Designing a minibinder for a Bacillales DUF3846 protein

The surface this binder covers is a stretch of beta strands bordered by helices and loops, where hydrophobic side chains lie among charged groups and exposed backbone. It belongs to a DUF3846 domain-containing protein from Bacillales, and the binder is a helical miniprotein of 81 residues.

Target sequence: MNILICEPNLPPCIKSIKGKYGEIQEIIGDNVKALPLNHPSIIVMCNKDYYENKSNNRTYRLNIPGTFVFLGRENNRLRSLSKDEINEIIHTIRKEDFTLV

Starting binder: DNESLNDALDRLVKQAVKDFKKAIKETGGKASKLSDREKMIVRDQANLIIFNSDAAKKHTKNPKEFKFVFDEAKKFHREIN

A model of the two together, with the target as the first chain:
């Protein structure tokens, strides 16, 4: 399963994972939240503590502090991001078009 | 831990349904009773229910409860946004 990792002040990184929850916890920490985007096939997972006032760690206009990941979604199931979806995310991040719903 | 991502998502949706039902009860169905921080939390719960409705349906007692929770989630989403 291909995911896109977004770290503060770093370019997005593609990673292949087995699709286990523990692999996401290793990247973003133990307290994971899933955040739907205004997008039919992409979801975000981030740290549960993103509600804390950590405004000094802005990533990609989503106002999500710290490290977060993009995953593919289809019919309420998580899946690998496609090559086209990865390219769309990278271009959309640079245009600052993503919003949380 | 051997939990799959899809099982984790289902568990997160279950928790969102539980917490959102508590928020409905505590606010009397009025998003205006929520603090700004609580609005962010409840908005994310409502969105998770709306966008994962098949999973959310499995975590309600019956179709009538699901309809109530789903309709309230849409209402809170509009009122908060």
């Amino acid at each position: 399963m291909n995911i896109l990792i977004c770290e503060p002040n770093l370019p997005p990184c593609i990673k292949s994972i087995k699709g286990k929850y523990g692999e996401i916890q290793e990247i973003i920490g133990d307290n994971v939240k899933a955040l739907p985007l205004n997008h039919p096939s992409i979801i975000v997972m981030c740290n549960k503590d993103y509600y804390e006032n950590k405004s000094n760690n802005r990533t990609y206009r989503l106002n999500i502090p710290g490290t977060f990941v993009f995953l593919g979604r289809e019919n309420n199931r998580l899946r690998s991001l496609s090559k086209d979806e990865i390219n769309e995310i990278i271009h959309t991040i640079r245009k600052e078009d993503f919003t949380l719903v | 831990d051997n939990e799959s991502l899809n099982d984790a998502l289902d568990r997160l949706v279950k928790q969102a349904v539980k917490d959102f039902k508590k928020a409905i009860k505590e606010t009397g169905g009025k998003a205006s009773k929520l603090s700004d921080r609580e609005k962010m939390i409840v908005r994310d719960q409502a969105n998770l229910i709306i966008f994962n409705s098949d999973a959310a349906k499995k975590h309600t007692k019956n179709p009538k409860e699901f309809k109530f929770v789903f309709d309230e989630a849409k209402k809170f989403h509009r009122e908060i946004n």

At the start, the binder's first helix lies against target Tyr21 and Leu78, while its second runs past target Pro36, Tyr51 and the terminal Val101. All structures and binding effects here are computed, not measured. Each trial is compared with the reference, the best design so far, and its mutations carry forward only if they improve on it.

Trial 1. N47A/D54A gives a better predicted binder and becomes the reference. In helix 2, binder Ala47 still touches target Val101 but gives up the asparagine's hydrogen bond to that residue's backbone, which binder His77 now makes instead. In helix 3, Ala54 loses the aspartate's hydrogen bond to target Asn76. These polar side chains seem dispensable, though neither mutation can be credited alone.

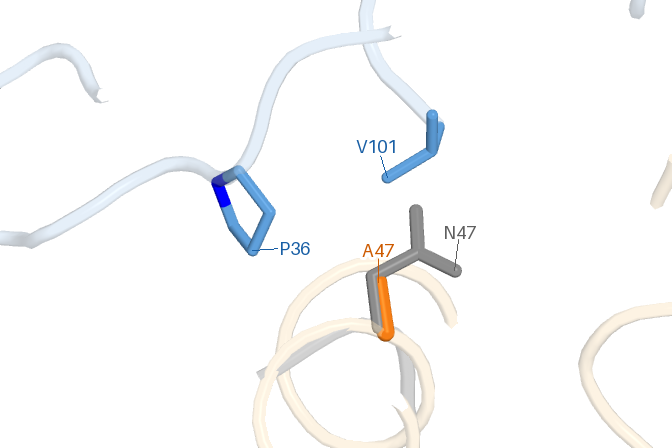
N47A beside target Pro36 and Val101, with the old side chain in gray, the new one in orange and target residues in blue. Dashes in these pictures mark polar contacts in a single prediction; the text counts only contacts that most of the models share.

Trial 2. L5Q is predicted to destabilize the complex severely. Binder Leu5, in helix 1, nestles among target Met1, Tyr21, Ile24, Met45 and Leu78, and its backbone hydrogen-bonds to that of target Gly19. With glutamine, the binder cannot be placed reliably, probably because a polar amide is costly to bury in so greasy a pocket.

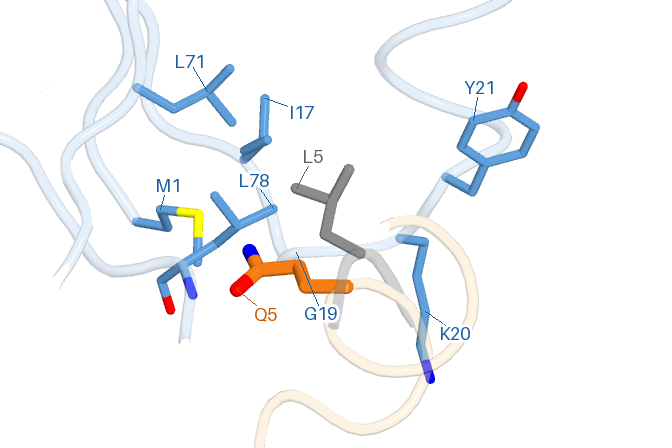
L5Q laid onto the reference pose, with target Met1, Ile17, Tyr21 and Leu78.

Trial 3. I24L leaves predicted binding about the same and is not kept. This binder position in helix 1 makes no lasting contact with the target as either residue. A salt bridge from binder Arg37 to target Glu52 disappears at no evident cost.

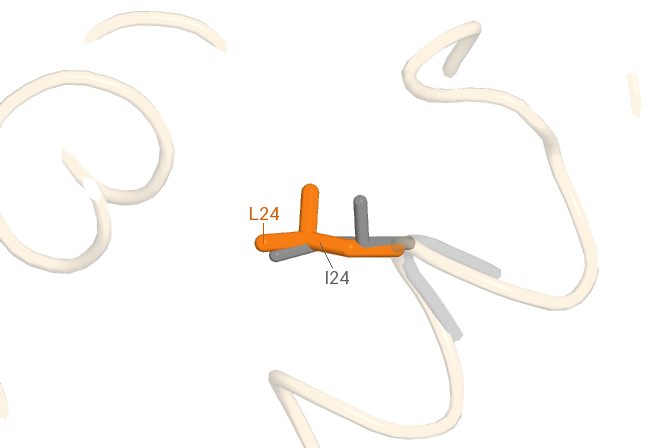
I24L, with no target residue near enough to draw.

Trial 4. S4Y/I41F is a poorer predicted binder. In the binder's opening loop, Tyr4 gains a hydrogen bond to target Lys20, but in helix 2, Phe41 loses the isoleucine's contact with target Tyr51. Binder Asp44 also loses its hydrogen bond to target Tyr50. The losses may outweigh the gain, but the two mutations cannot be judged separately.

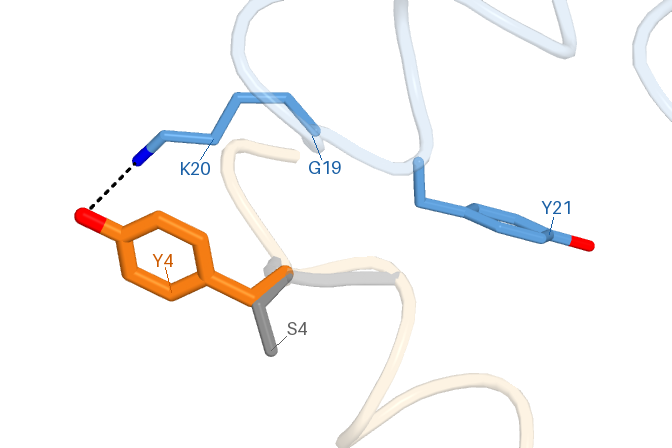
S4Y next to target Gly19, Lys20 and Tyr21.

Trial 5. L5F makes a far poorer predicted binder, with no dependable placement on the target. Phenylalanine is hydrophobic like the leucine it replaces, so the pocket appears to select for shape too, and a broad, rigid ring may not fit.

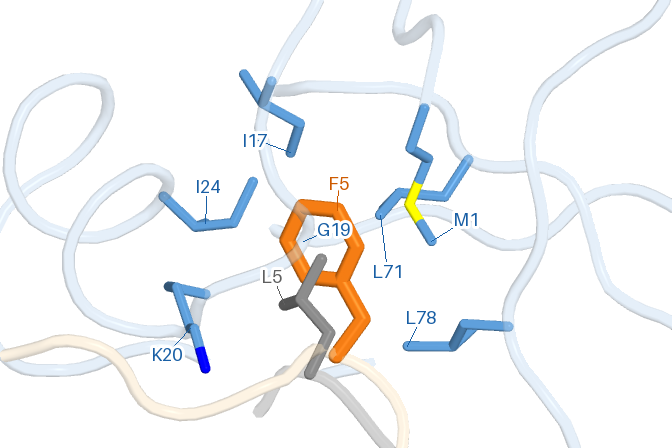
L5F superimposed on the reference pose, among target Met1, Ile17, Ile24 and Leu78.

Trial 6. D44M is predicted to destabilize the complex. Methionine preserves this helix 2 position's contacts with target Leu35 and Tyr51, but drops the aspartate's hydrogen bonds to target Tyr50 and Tyr51. Nonpolar contact alone seems an inadequate substitute.

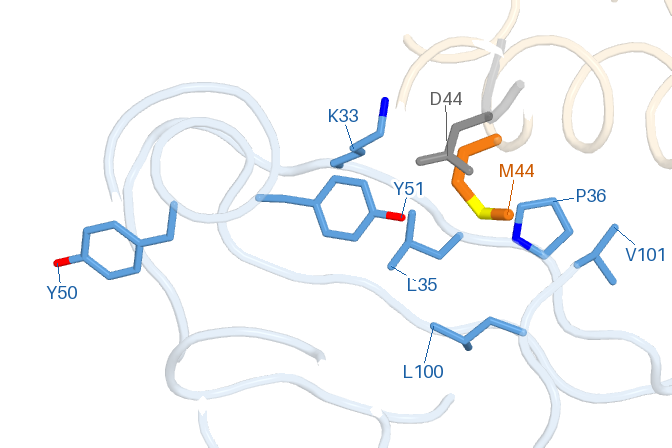
D44M with target Lys33, Leu35, Tyr50 and Tyr51.

Trial 7. A55R is predicted to stabilize the complex and joins the reference. The alanine in helix 3 only grazes target Asn76, whereas arginine lies against it and hydrogen-bonds to its backbone. Among other shifts, binder Asp44 gains a salt bridge with target Lys33, while binder Arg37 trades its salt bridge with target Glu52 for a bond to that residue's backbone. The gains apparently outweigh having the like charge of target Arg77 near the new arginine.

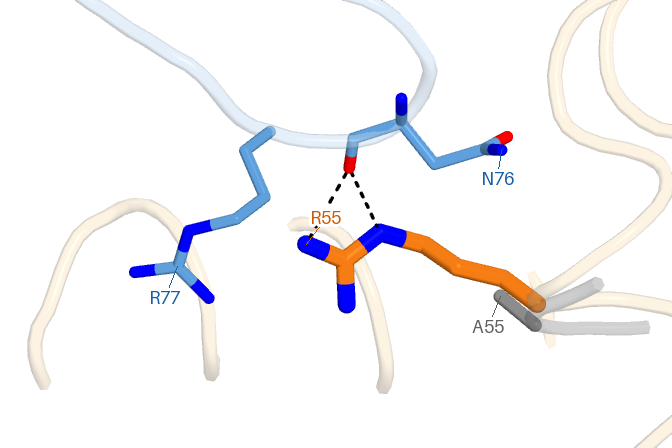
A55R alongside target Asn76 and Arg77.

Trial 8. D1S yields a better predicted binder and is carried forward. Aspartate at the binder's N-terminus has no settled partner, but serine rests on target Tyr21 and uses its backbone to hydrogen-bond with target Gly22 and Gln25. A small, neutral side chain may let the chain end settle closer.

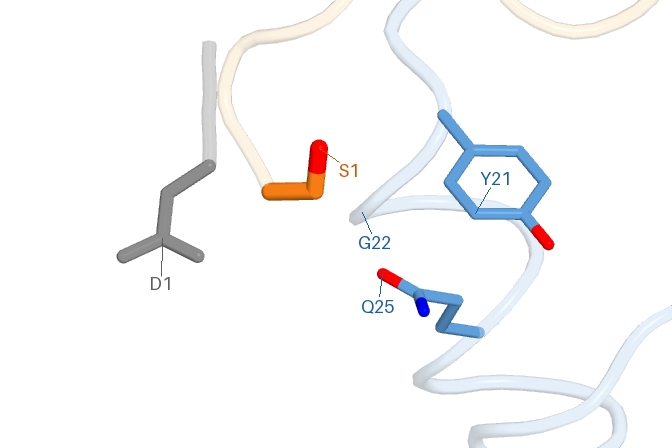
D1S near target Tyr21, Gly22 and Gln25.

Trial 9. With N6E, the design is a much poorer predicted binder. Both residues at this helix 1 position touch target Arg77 and Leu78 and hydrogen-bond to the Leu78 backbone. Farther off, binder Asp44 loses its salt bridge while binder Arg37 regains one. The contacts do not explain so large a drop.

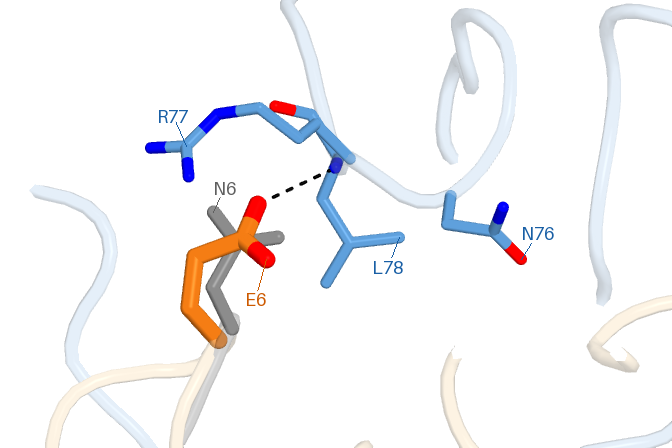
N6E against target Asn76, Arg77 and Leu78.

Trial 10. R11V is predicted to destabilize the complex greatly. Binder Arg11, in helix 1, only brushes target Tyr21, and valine makes no consistent contact. Elsewhere, the salt bridges shift as in trial 9, and binder Arg43 loses its hydrogen bond to target Val101. The cause may be indirect, since beta-branched valine is less suited to a helix than arginine.

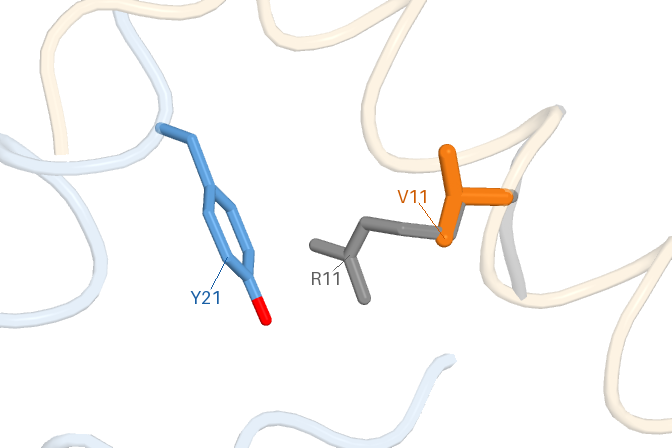
R11V and target Tyr21.

Trial 11. N52F produces a far better predicted binder, which becomes the reference. In the loop between helices 2 and 3, asparagine hardly reaches target Arg73 and Asn76. Phenylalanine presses against both and against target Ile43, while the backbones of binder Ser53 and Ala54 gain hydrogen bonds to target Asn76. The ring plausibly covers a hydrophobic patch and steadies the neighboring backbone.

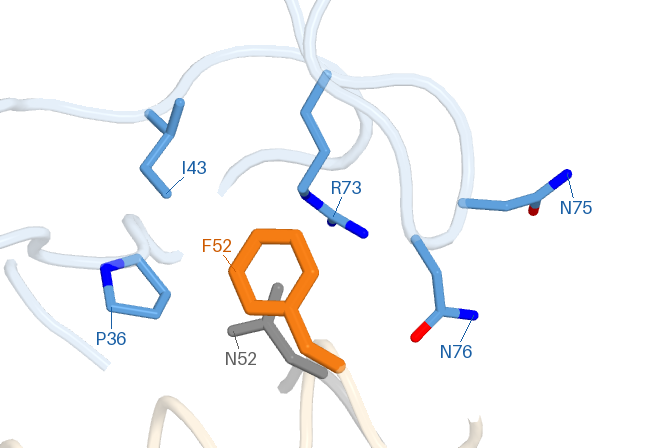
N52F among target Pro36, Ile43, Arg73 and Asn76.

Trial 12. A47I is a poorer predicted binder. Alanine and isoleucine both touch target Pro36 from helix 2, so the extra bulk buys no new partner. Crowding is possible, though the contacts show no clear cause.

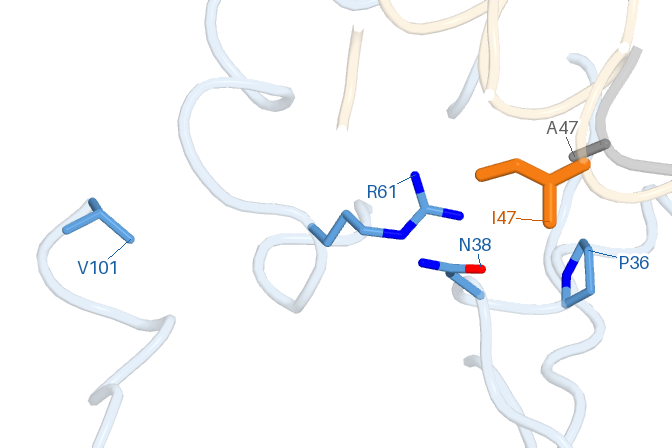
A47I with target Pro36, Asn38, Arg61 and Val101.

Trial 13. I41V makes no appreciable difference to predicted binding, so the reference keeps isoleucine. Valine maintains the contact from helix 2 to target Glu52, suggesting that isoleucine's extra carbon contributes little.

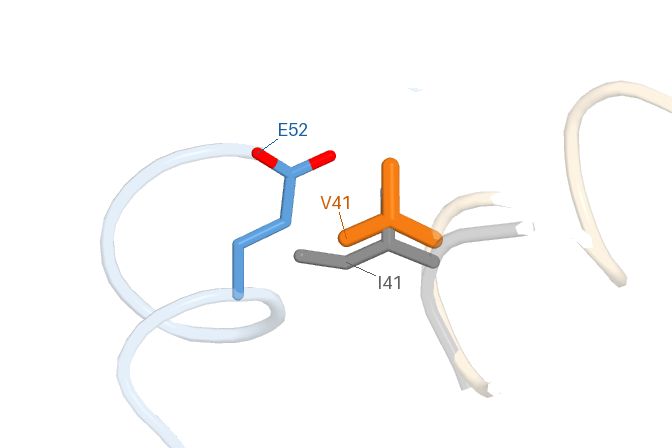
I41V beside target Glu52.

Trial 14. R43K is essentially neutral for predicted binding and is not retained. Lysine in helix 2 loses the arginine's hydrogen bond to the backbone of target Val101, and binder Asp44 parts from target Tyr51. Those interactions appear dispensable in this setting.

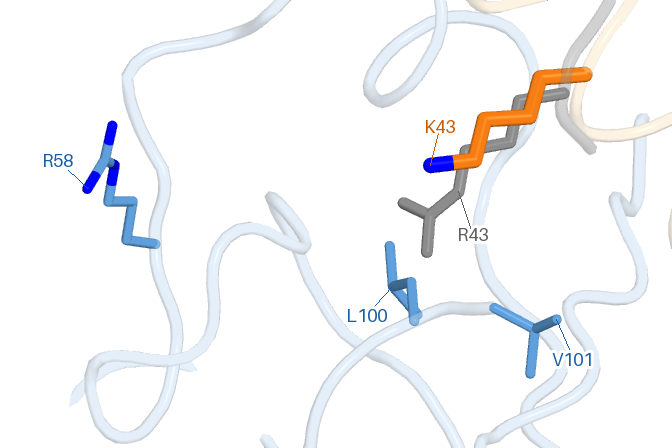
R43K near target Arg58, Leu100 and Val101.

Trial 15. L5Y/L9P is predicted to destabilize the complex sharply. The binder docks differently, with Tyr5 retaining only target Tyr21 from the leucine's pocket. Binder Pro9 meets target Asn76 and Arg77 as well as Leu78, the former partner of Leu9. Tyrosine may be too large and proline may distort helix 1, but their effects are not separated here.

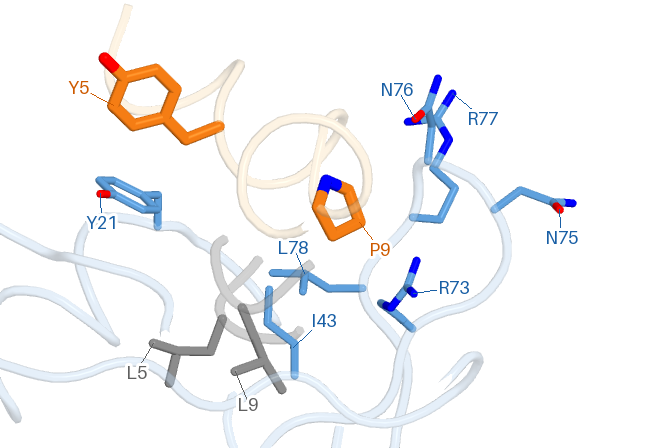
L5Y/L9P with the old binder laid onto the new pose, near target Tyr21, Asn76, Arg77 and Leu78.

Trial 16. L5T results in a far poorer predicted binder. In an altered binding orientation, threonine hydrogen-bonds to the backbone of target Tyr21 but loses target Met1, Ile24 and Met45. It is probably too short and too polar to fill the pocket.

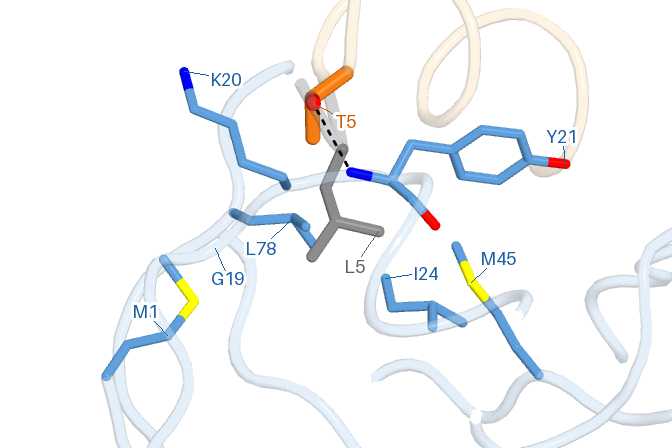
L5T with target Met1, Tyr21, Ile24, Met45 and Leu78.

Trial 17. I41R is predicted to destabilize the complex strongly. Arginine gives up the contact with target Glu52 and only skims target Tyr51. The whole binder shifts, separating its Leu5 from target Met1 and its Asn6 from target Leu78. Despite the nearby negative charge, this site seems to suit a compact side chain.

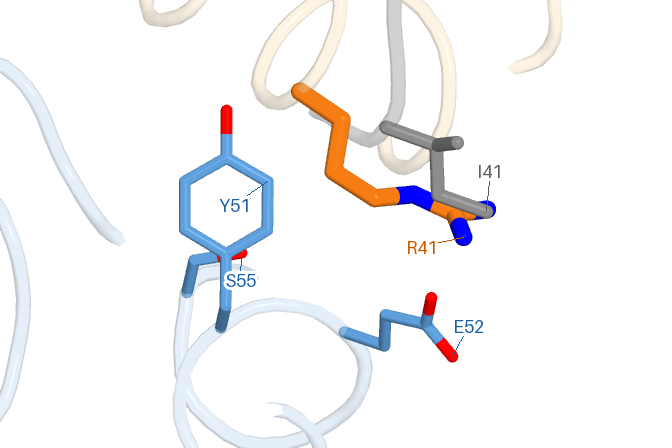
I41R with the old binder overlaid on the new pose, beside target Tyr51, Glu52 and Ser55.

Trial 18. D44E gives a poorer predicted binder. Glutamate keeps the salt bridge to target Lys33, the hydrogen bond to target Tyr51 and the contact with target Leu35, so the contacts leave the result unexplained. Its longer, more flexible side chain may cost more to hold in place.

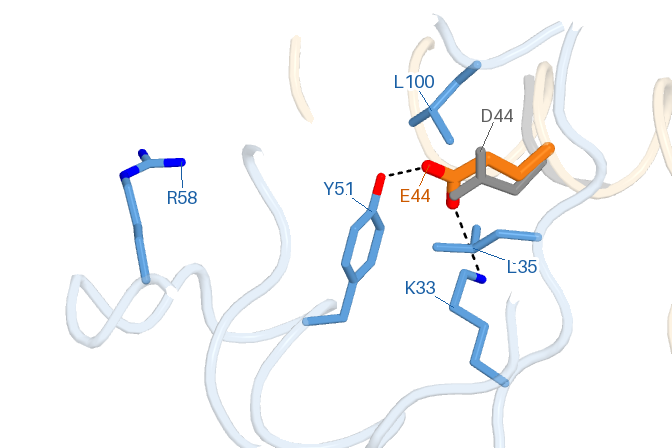
D44E among target Lys33, Leu35 and Tyr51.

The best design overall is the reference from trial 11, carrying D1S/N47A/N52F/D54A/A55R. It is a far better predicted binder than the start, and its interface is modelled with confidence.

Final binder: SNESLNDALDRLVKQAVKDFKKAIKETGGKASKLSDREKMIVRDQAALIIFFSARAKKHTKNPKEFKFVFDEAKKFHREIN

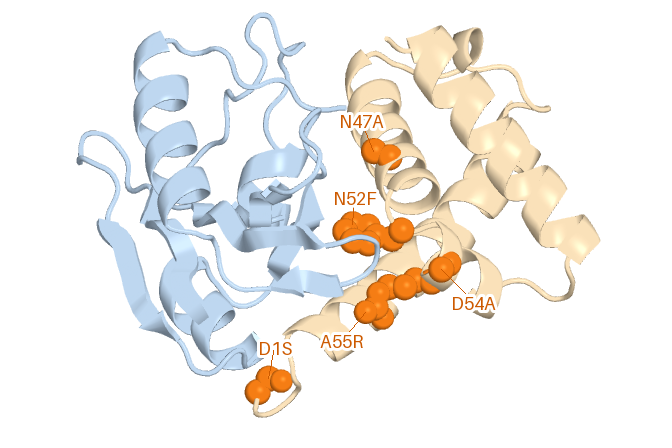
The final complex, with the target in pale blue, the binder in pale orange and side chains that differ from the start as orange spheres.

Against this target, the predictions favor two hydrophobic anchors. One is binder Leu5, in the pocket formed by target Met1, Tyr21, Ile24 and Met45, where polar, shorter and aromatic replacements all fare much worse. The other is binder Phe52, against target Ile43, Arg73 and Asn76. Around them, the favored binder residues are polar: Ser1 by target Tyr21, Asn6 at the backbone of target Leu78, Asp44 between target Lys33 and Tyr51, and Arg55 at the backbone of target Asn76.

Along helix 2, the predictions prefer alanine to isoleucine at binder position 47 and a compact isoleucine or valine at 41, while 43 accepts either arginine or lysine. They argue against glutamate at 6, arginine at 41 and longer side chains at 44. They also favor keeping binder Arg11 over valine, even though it has so little contact with the target.